Q: An exposed phenylalanine sits beside an arginine on the sheet of our target, bacterial large ribosomal subunit protein uL23. How does this minibinder meet that surface?

The target is: MKKYVSDIIVKPLITEQIASMNRDNCYVFEVKPDSTKNEIRDAIQKFFKVKVKNVRTSTKPGKSVSSKGGRPTGRTKKQKKAFITLKEGKIELI

The starting binder is: SPAIEALLLRRIDELIRMILAFLAAFGGEGEGSPESRAFDRIANEIIDLVEEVERRRAAAAHQ

Predicted structure:
């Protein structure tokens, strides 16, 4: 069974600076860390009814959370971002 | 400080232009390559700086 869009796409990144990229057909989404580029492509194309040119991902590792003395007490969650370039169509995030 | 925010925004704009040029030239290929590692560094810096601007704006709104 194929994964649902909600299993891949967490949320769009909507800030003034990121919105400037949308004018160049580049969109940024937070995605699940275990998602693949193909899964992200499929999810975006199906949900927004667009054609994707390419998908690039960038993953930030979880940061160690330290108390006094530098001993790790935990680790923050991994974050994965997808930079999606469209071939056809537009994604309206508002 | 408005001067610090202006510097952060200028740096973000520069990095965004770099990332858009990268995507036009390379697309989504080359995982694990030197180009892919360069993309990762620029992309992560954009996100970090955007978050820093948001943090500074939130702090200023509470003063």
């Amino acid at each position: 069974m194929k994964k649902y869009v909600s299993d891949i796409i967490v949320k769009p990144l909507i800030t003034e600076q990121i919105a400037s990229m949308n004018r160049d057909n580049c969109y940024v989404f937070e995605v699940k860390p275990d998602s693949t580029k193909n899964e992200i492509r499929d999810a975006i194309q199906k949900f927004f009814k667009v054609k994707v040119k390419n998908v690039r991902t960038s993953t930030k590792p979880g940061k160690s959370v330290s108390s006094k003395g530098g001993r790790p007490t935990g680790r923050t969650k991994k974050q994965k971002k997808a930079f999606i370039t469209l071939k056809e169509g537009k994604i309206e995030l508002i | 400080s408005p001067a610090i925010e202006a510097l952060l925004l200028r740096r973000i704009d520069e990095l965004i232009r770099m990332i858009l040029a990268f995507l036009a030239a390379f697309g989504g290929e080359g995982e694990g390559s030197p180009e892919s590692r360069a993309f990762d560094r620029i992309a992560n810096e954009i996100i970090d700086l955007v978050e820093e601007v948001e943090r500074r704006r939130a702090a200023a709104a509470h003063q």

A: Its two helices lie across target Phe83, Arg56 and a neighbouring helix, while its connecting loop reaches target Lys37. All structures and binding effects here come from computed predictions, not laboratory measurements.

Q: Is it bad news to edit the binder with p.Gly27Ser and p.Asp40Ile? Loop residue Gly27 grazes target Asn54 and Arg56; Asp40, in the second helix, grazes target Thr57 and Ser58.

A: Yes, predicted binding is far worse, with no reliable placement. A branched hydrophobe may suit that polar strand poorly, though either edit could be responsible.

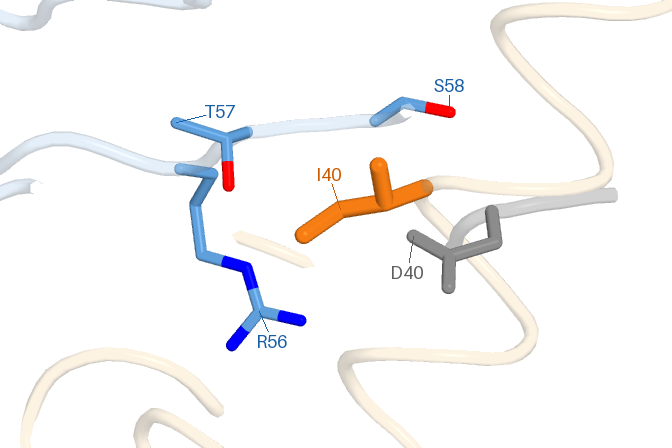
The edit p.Asp40Ile near target Arg56, Thr57 and Ser58, with the old side chain gray, the new orange and target residues blue. Here and below, any dashes link polar atoms that lie close in one sampled model; some don't hold up in repeat predictions, and the text doesn't count them.

Q: What verdict would you give p.Glu29Gln with p.Asp40Phe? Loop residue Glu29 makes a backbone hydrogen bond to target Arg56, and Asp40 skims the same strand.

A: Strongly unfavourable; the prediction finds no convincing complex. An aromatic ring may be too bulky at position 40.

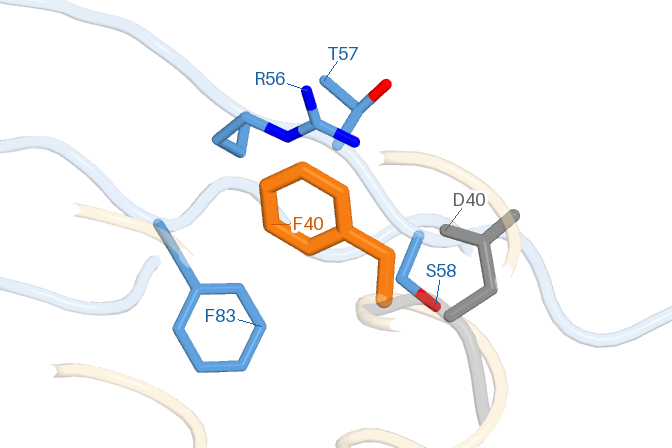
The edit p.Asp40Phe near target Arg56, Thr57, Ser58 and Phe83.

Q: Should p.Ile12Gln, p.Gly27Leu and p.Asp40Gln be avoided? Ile12, in the first helix, rests against target Gln17; the others make only glancing contacts.

A: Together, yes. Predicted binding drops steeply, and the docking is too uncertain to show why.

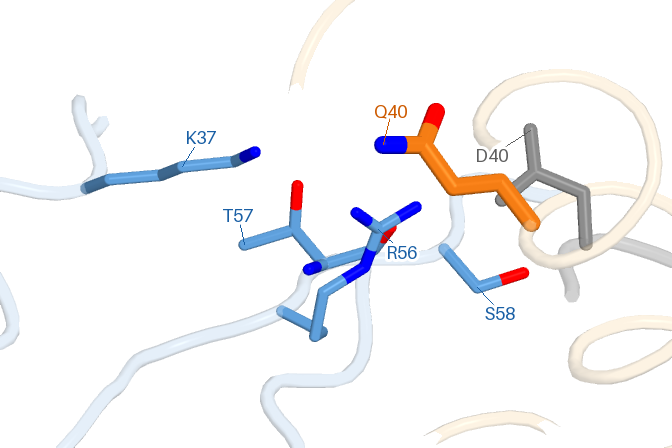
The edit p.Asp40Gln near target Lys37, Arg56, Thr57 and Ser58.

Q: Are p.Ile16Arg and p.Gly27Asp bad news? Ile16 lies against target Gln17 and Met21, while Gly27 hardly reaches the sheet.

A: No, good news: predicted binding improves, and this becomes the template, the design that subsequent edits build on. The binder shifts. Arg16 hydrogen-bonds to target Ser20 and still meets target Met21, despite the like charge of target Arg23 nearby; Asp27 only brushes target Asn54. Binder Ile19 and Leu23 gain contacts while Glu29 and Ser36 lose hydrogen bonds, so the benefit may come from the overall reseating.

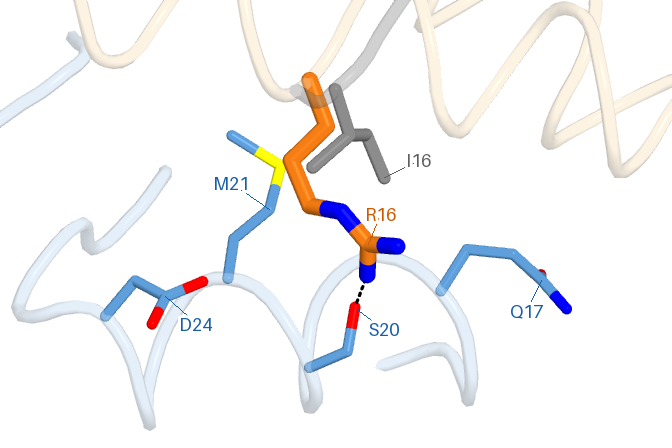
The edit p.Ile16Arg near target Gln17, Ser20, Met21 and Asp24.

Q: What is your verdict on p.Leu9Ser, p.Glu29Arg and p.Asn44Leu? Leu9 touches target Gln17, Glu29 now grazes target Arg56, and Asn44 hydrogen-bonds to target Ser58.

A: Very unfavourable in the prediction, which leaves the binder without a dependable position. Leucine cannot form a side-chain hydrogen bond, and arginine may be repelled by the basic patch facing the loop.

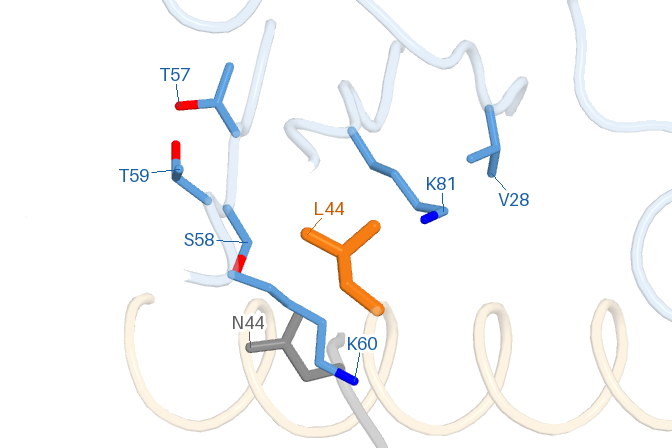
The edit p.Asn44Leu near target Ser58, Thr59, Lys60 and Lys81.

Q: Should I avoid p.Arg16Asn, p.Leu23Phe and p.Ala43Leu? Arg16 meets target Ser20 and Met21, Leu23 nestles among target Cys26, Arg56, Phe83 and Thr85, and Ala43 also touches that phenylalanine.

A: As a set, yes; expected binding falls sharply, with no clear docking. Two enlarged side chains may crowd target Phe83.

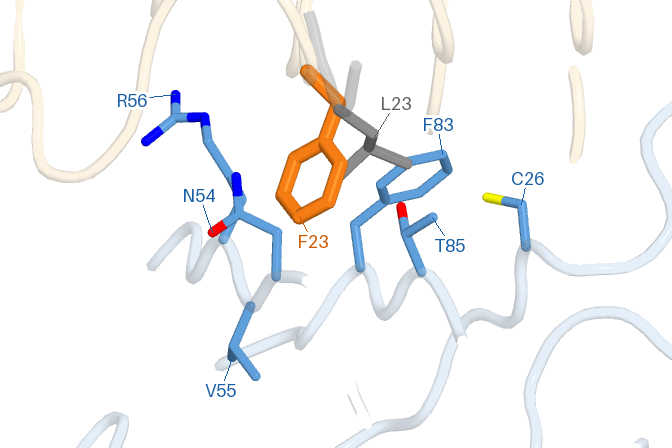
The edit p.Leu23Phe near target Cys26, Arg56, Phe83 and Thr85.

Q: Is shrinking that same leucine with p.Leu23Val bad news, alongside p.Phe39Gln? Phe39, in the second helix, covers target Arg56 and Phe83.

A: Yes, predicted binding weakens. The binder shifts, Val23 meets target Lys53 and Asn54, and Gln39 hydrogen-bonds to target Asn54 and Arg56. Both positions leave target Phe83, and the new polar contacts apparently fail to compensate.

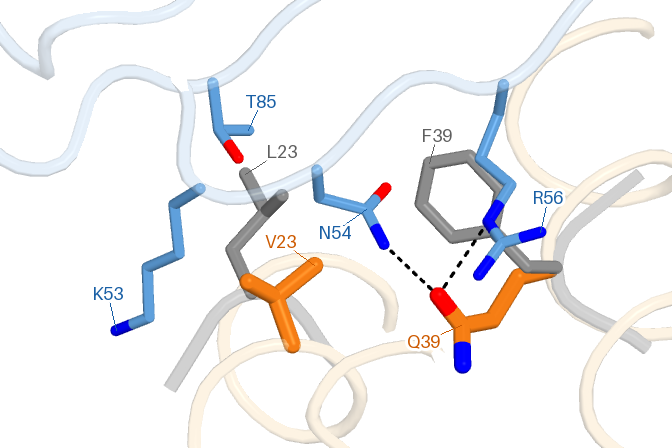
The edits p.Leu23Val and p.Phe39Gln near target Lys53, Asn54, Arg56 and Thr85.

Q: How would you judge p.Ile19Val with p.Asp48Glu? Ile19 contacts target Met21 and Phe83, and Asp48 forms a salt bridge with target Lys60.

A: Unfavourably; modelled binding goes far down, and no trustworthy arrangement emerges. Both edits preserve chemistry but alter length, so reach may matter at one or both positions.

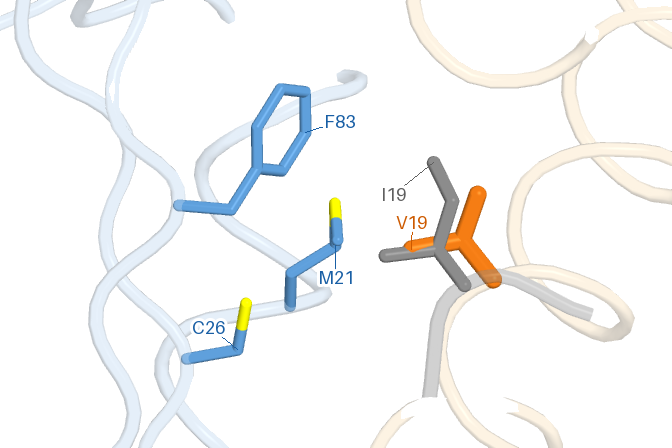
The edit p.Ile19Val near target Met21, Cys26 and Phe83.

Q: Should p.Phe22Glu with p.Phe39Asn be avoided? Phe22, in the first helix, brushes target Arg56, while Phe39 lies against target Arg56 and Phe83.

A: Yes, predicted binding plunges and the placement becomes uncertain. Glutamate might seem a natural partner for arginine, but aromatic rings may serve better by covering its flat charged group and hydrocarbon stem.

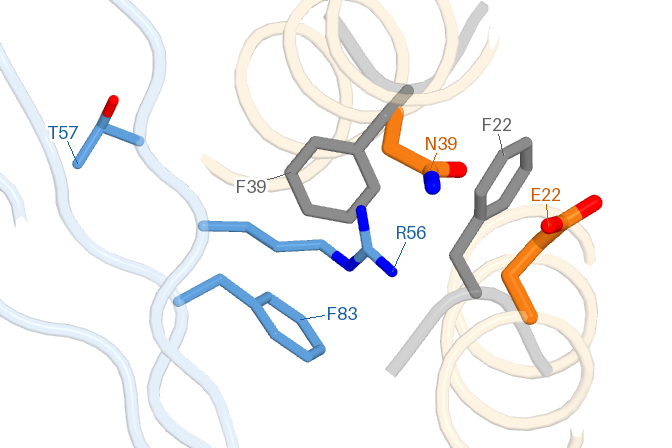
The edits p.Phe39Asn and p.Phe22Glu near target Arg56, Thr57 and Phe83.

Q: Are p.Asp27Leu and p.Asp48Asn bad news? Asp27 grazes target Asn54, and Asp48 pairs with target Lys60.

A: Yes, very bad for predicted binding, with no reliable complex. Removing two negative charges plausibly weakens attraction to this basic surface.

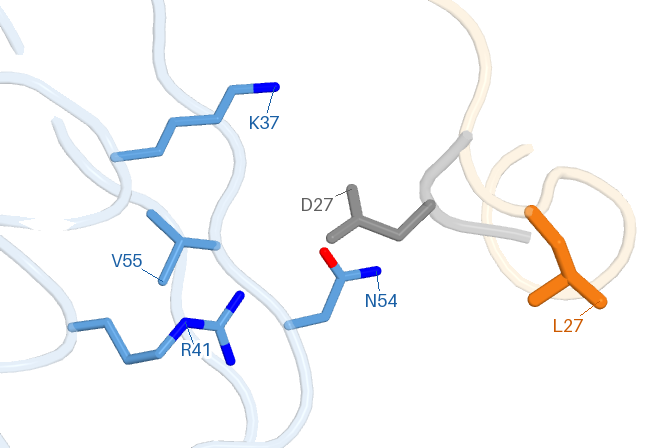
The edit p.Asp27Leu near target Lys37, Arg41, Asn54 and Val55.

Q: What verdict goes to p.Asp40Asn with p.Val50Ile? Asp40 rests on target Ser58, and Val50, further along the second helix, on target Thr15 and Gln17.

A: Unfavourable; computed binding goes down. Asn40 hydrogen-bonds to target Ser58 and the backbone of target Thr59, and Ile50 adds target Ile18. However, binder Ile19 loses target Met21 and binder Leu23 loses target Thr85, which may outweigh the gains.

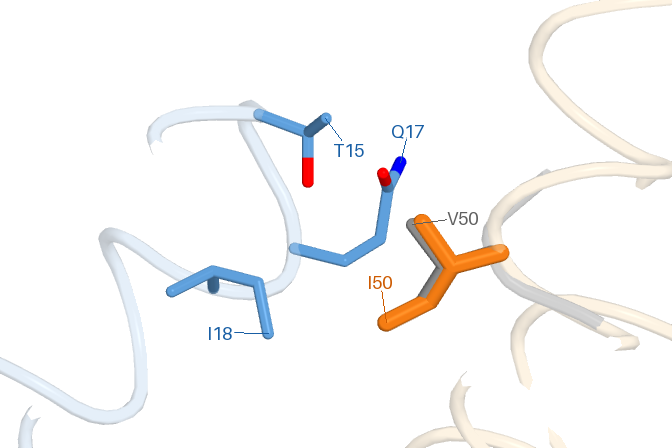
The edit p.Val50Ile near target Thr15, Gln17 and Ile18.

Q: Should p.Asp40Asn with p.Ile46Phe be avoided? Asp40 touches target Ser58, while Ile46, on the same helix, scarcely reaches target Met21.

A: No, the pair greatly boosts predicted binding and gives the new template. Phe46 spans target Ile18, Met21 and Phe83, and Asn40 hydrogen-bonds to the backbone of target Thr59. The ring probably fills an underused hydrophobic patch, although its contribution is not isolated.

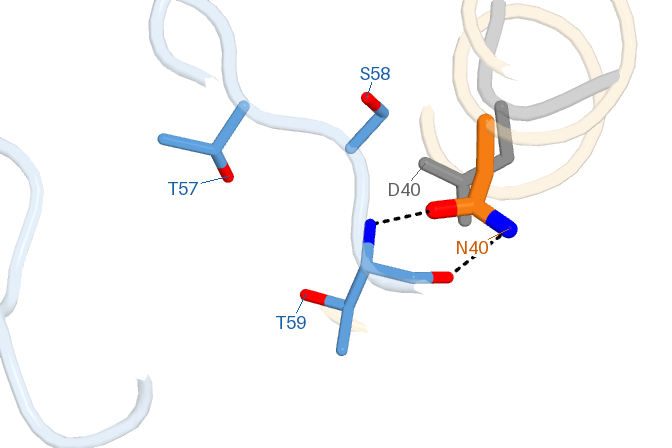
The edit p.Asp40Asn near target Thr57, Ser58 and Thr59.

Q: Are p.Leu20Phe and p.Phe22Leu bad news? Leu20 contacts target Met21, Asp24 and Cys26; Phe22 now leans on target Arg56 and makes a backbone hydrogen bond to it.

A: Neither good nor bad: predicted binding is about level, and the template stays. Phe20 keeps the same partners, while Leu22 only grazes target Arg56. A new backbone hydrogen bond from binder Phe26 to that arginine may help offset the losses.

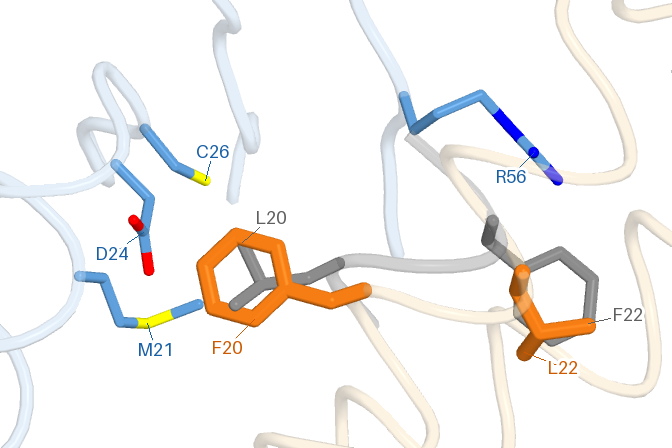
The edits p.Leu20Phe and p.Phe22Leu near target Met21, Asp24, Cys26 and Arg56.

Q: What is the verdict on p.Leu23Tyr with p.Ile47Phe? Leu23 sits among target Cys26, Arg56, Phe83 and Thr85, and Ile47 against target Lys81 and Phe83.

A: Strongly unfavourable; no credible binding arrangement is predicted. These positions against the sheet may lack room for rings.

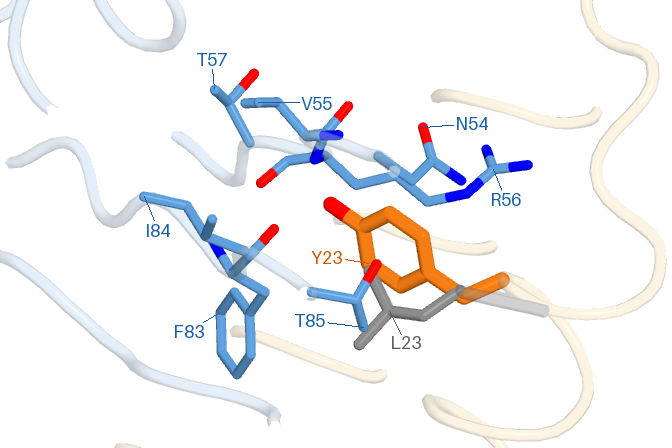
The edit p.Leu23Tyr near target Asn54, Arg56, Phe83 and Thr85.

Q: Should I avoid p.Asp27Asn with p.Phe39Leu? Asp27 now forms a salt bridge with target Lys37, and Phe39 covers target Arg56, Thr57 and Phe83.

A: Yes, expected binding drops a long way, leaving the docking unresolved. The lost charge, the lost ring or both could explain it.

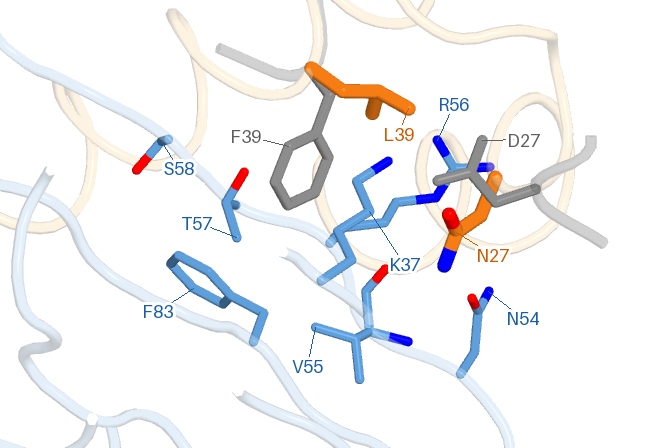
The edits p.Asp27Asn and p.Phe39Leu near target Lys37, Arg56, Thr57 and Phe83.

Q: Are p.Phe26Gly, p.Asp27Glu and p.Val50Ile bad news? Loop residue Phe26 skims target Arg56, Asp27 pairs with target Lys37, and Val50 touches target Thr15 and Gln17.

A: No, good news: predicted binding rises, and this design becomes the template. Gly26 makes a backbone hydrogen bond to target Arg56. Glu27 forms a salt bridge with target Arg41, a backbone hydrogen bond to target Lys37 and a hydrogen bond to the backbone of target Val55. Ile50 adds target Ile18. A more flexible loop with a longer acid may fit better, but the three edits share the result.

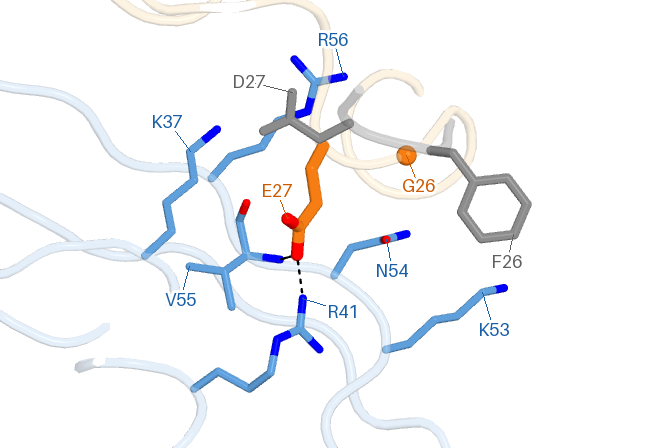
The edits p.Asp27Glu and p.Phe26Gly near target Lys37, Arg41, Asn54, Val55 and Arg56.

Q: How would you judge p.Leu23Phe with p.Ile50Arg? Leu23 contacts target Arg56, Phe83 and Thr85; Ile50 contacts target Thr15, Gln17 and Ile18.

A: Very unfavourably; predicted binding falls steeply, without a dependable placement. Crowding at position 23 again seems plausible, though arginine may also disrupt the packing at 50.

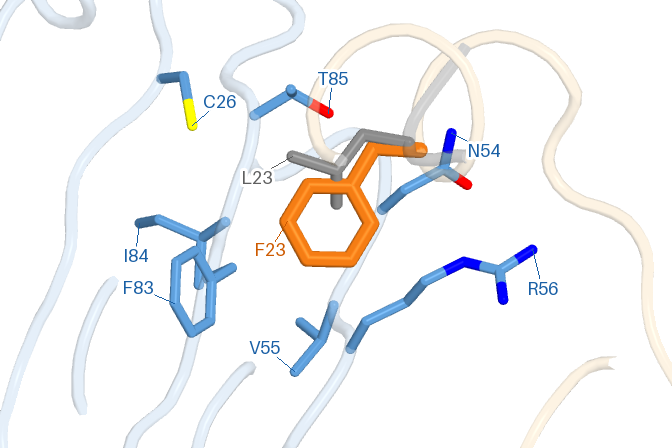
The edit p.Leu23Phe near target Cys26, Arg56, Phe83 and Thr85.

Q: Should p.Asn40Gln with p.Phe46Leu be avoided? Asn40 bonds to the backbone of target Thr59, and Phe46 spans target Ile18, Met21 and Phe83.

A: Yes, modelled binding is far weaker. Gln40 makes a backbone hydrogen bond to target Ser58 instead, Leu46 merely brushes target Phe83, and binder Glu27 loses its hydrogen bonds to target Lys37 and Val55. Glutamine may be too long and leucine too small.

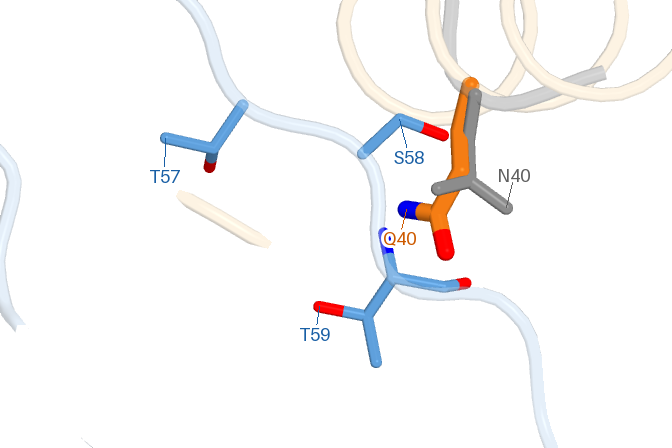
The edit p.Asn40Gln near target Thr57, Ser58 and Thr59.

Q: Which design comes out best overall?

A: The one carrying p.Ile16Arg, p.Phe26Gly, p.Gly27Glu, p.Asp40Asn, p.Ile46Phe and p.Val50Ile relative to the start. It is predicted to bind far better than the starting binder, with a confidently modelled interface.

Its sequence is: SPAIEALLLRRIDELRRMILAFLAAGEGEGEGSPESRAFNRIANEFIDLIEEVERRRAAAAHQ

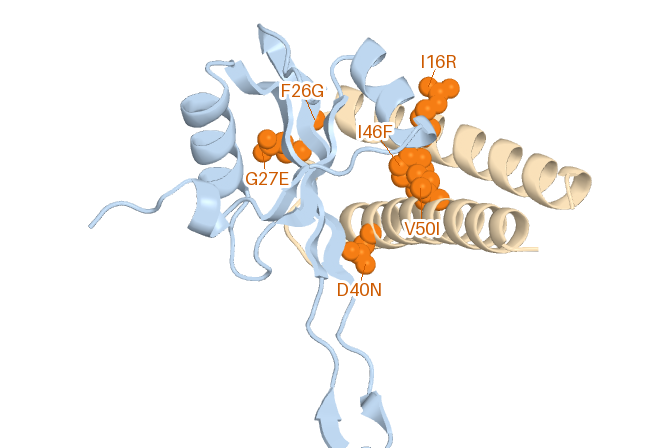
The whole final complex, with the target pale blue, the binder pale orange and side chains that differ from the start as orange spheres.

Q: So what does this target want from a binder?

A: The predictions favour a closely fitted hydrophobic cover over target Phe83 and Met21. On the binder, that means aliphatic Ile19, Leu23 and Ile47, small Ala43, and aromatic Phe39 and Phe46, with Ile50 extending it along the target's helix. Binder Phe22, Leu23 and Phe39 also surround target Arg56.

At the rim, they favour complementary charges: binder Glu27 against target Arg41, Asp48 against target Lys60, and Arg16 against target Asp24. Short amides at binder positions 40 and 44 hydrogen-bond along the target's strand.

They argue against rings at 23, large side chains at 40, smaller replacements at 19, 23, 39 or 46, and removing the acids at 27 and 48. Because every design combines edits, each of these single-position preferences remains an inference.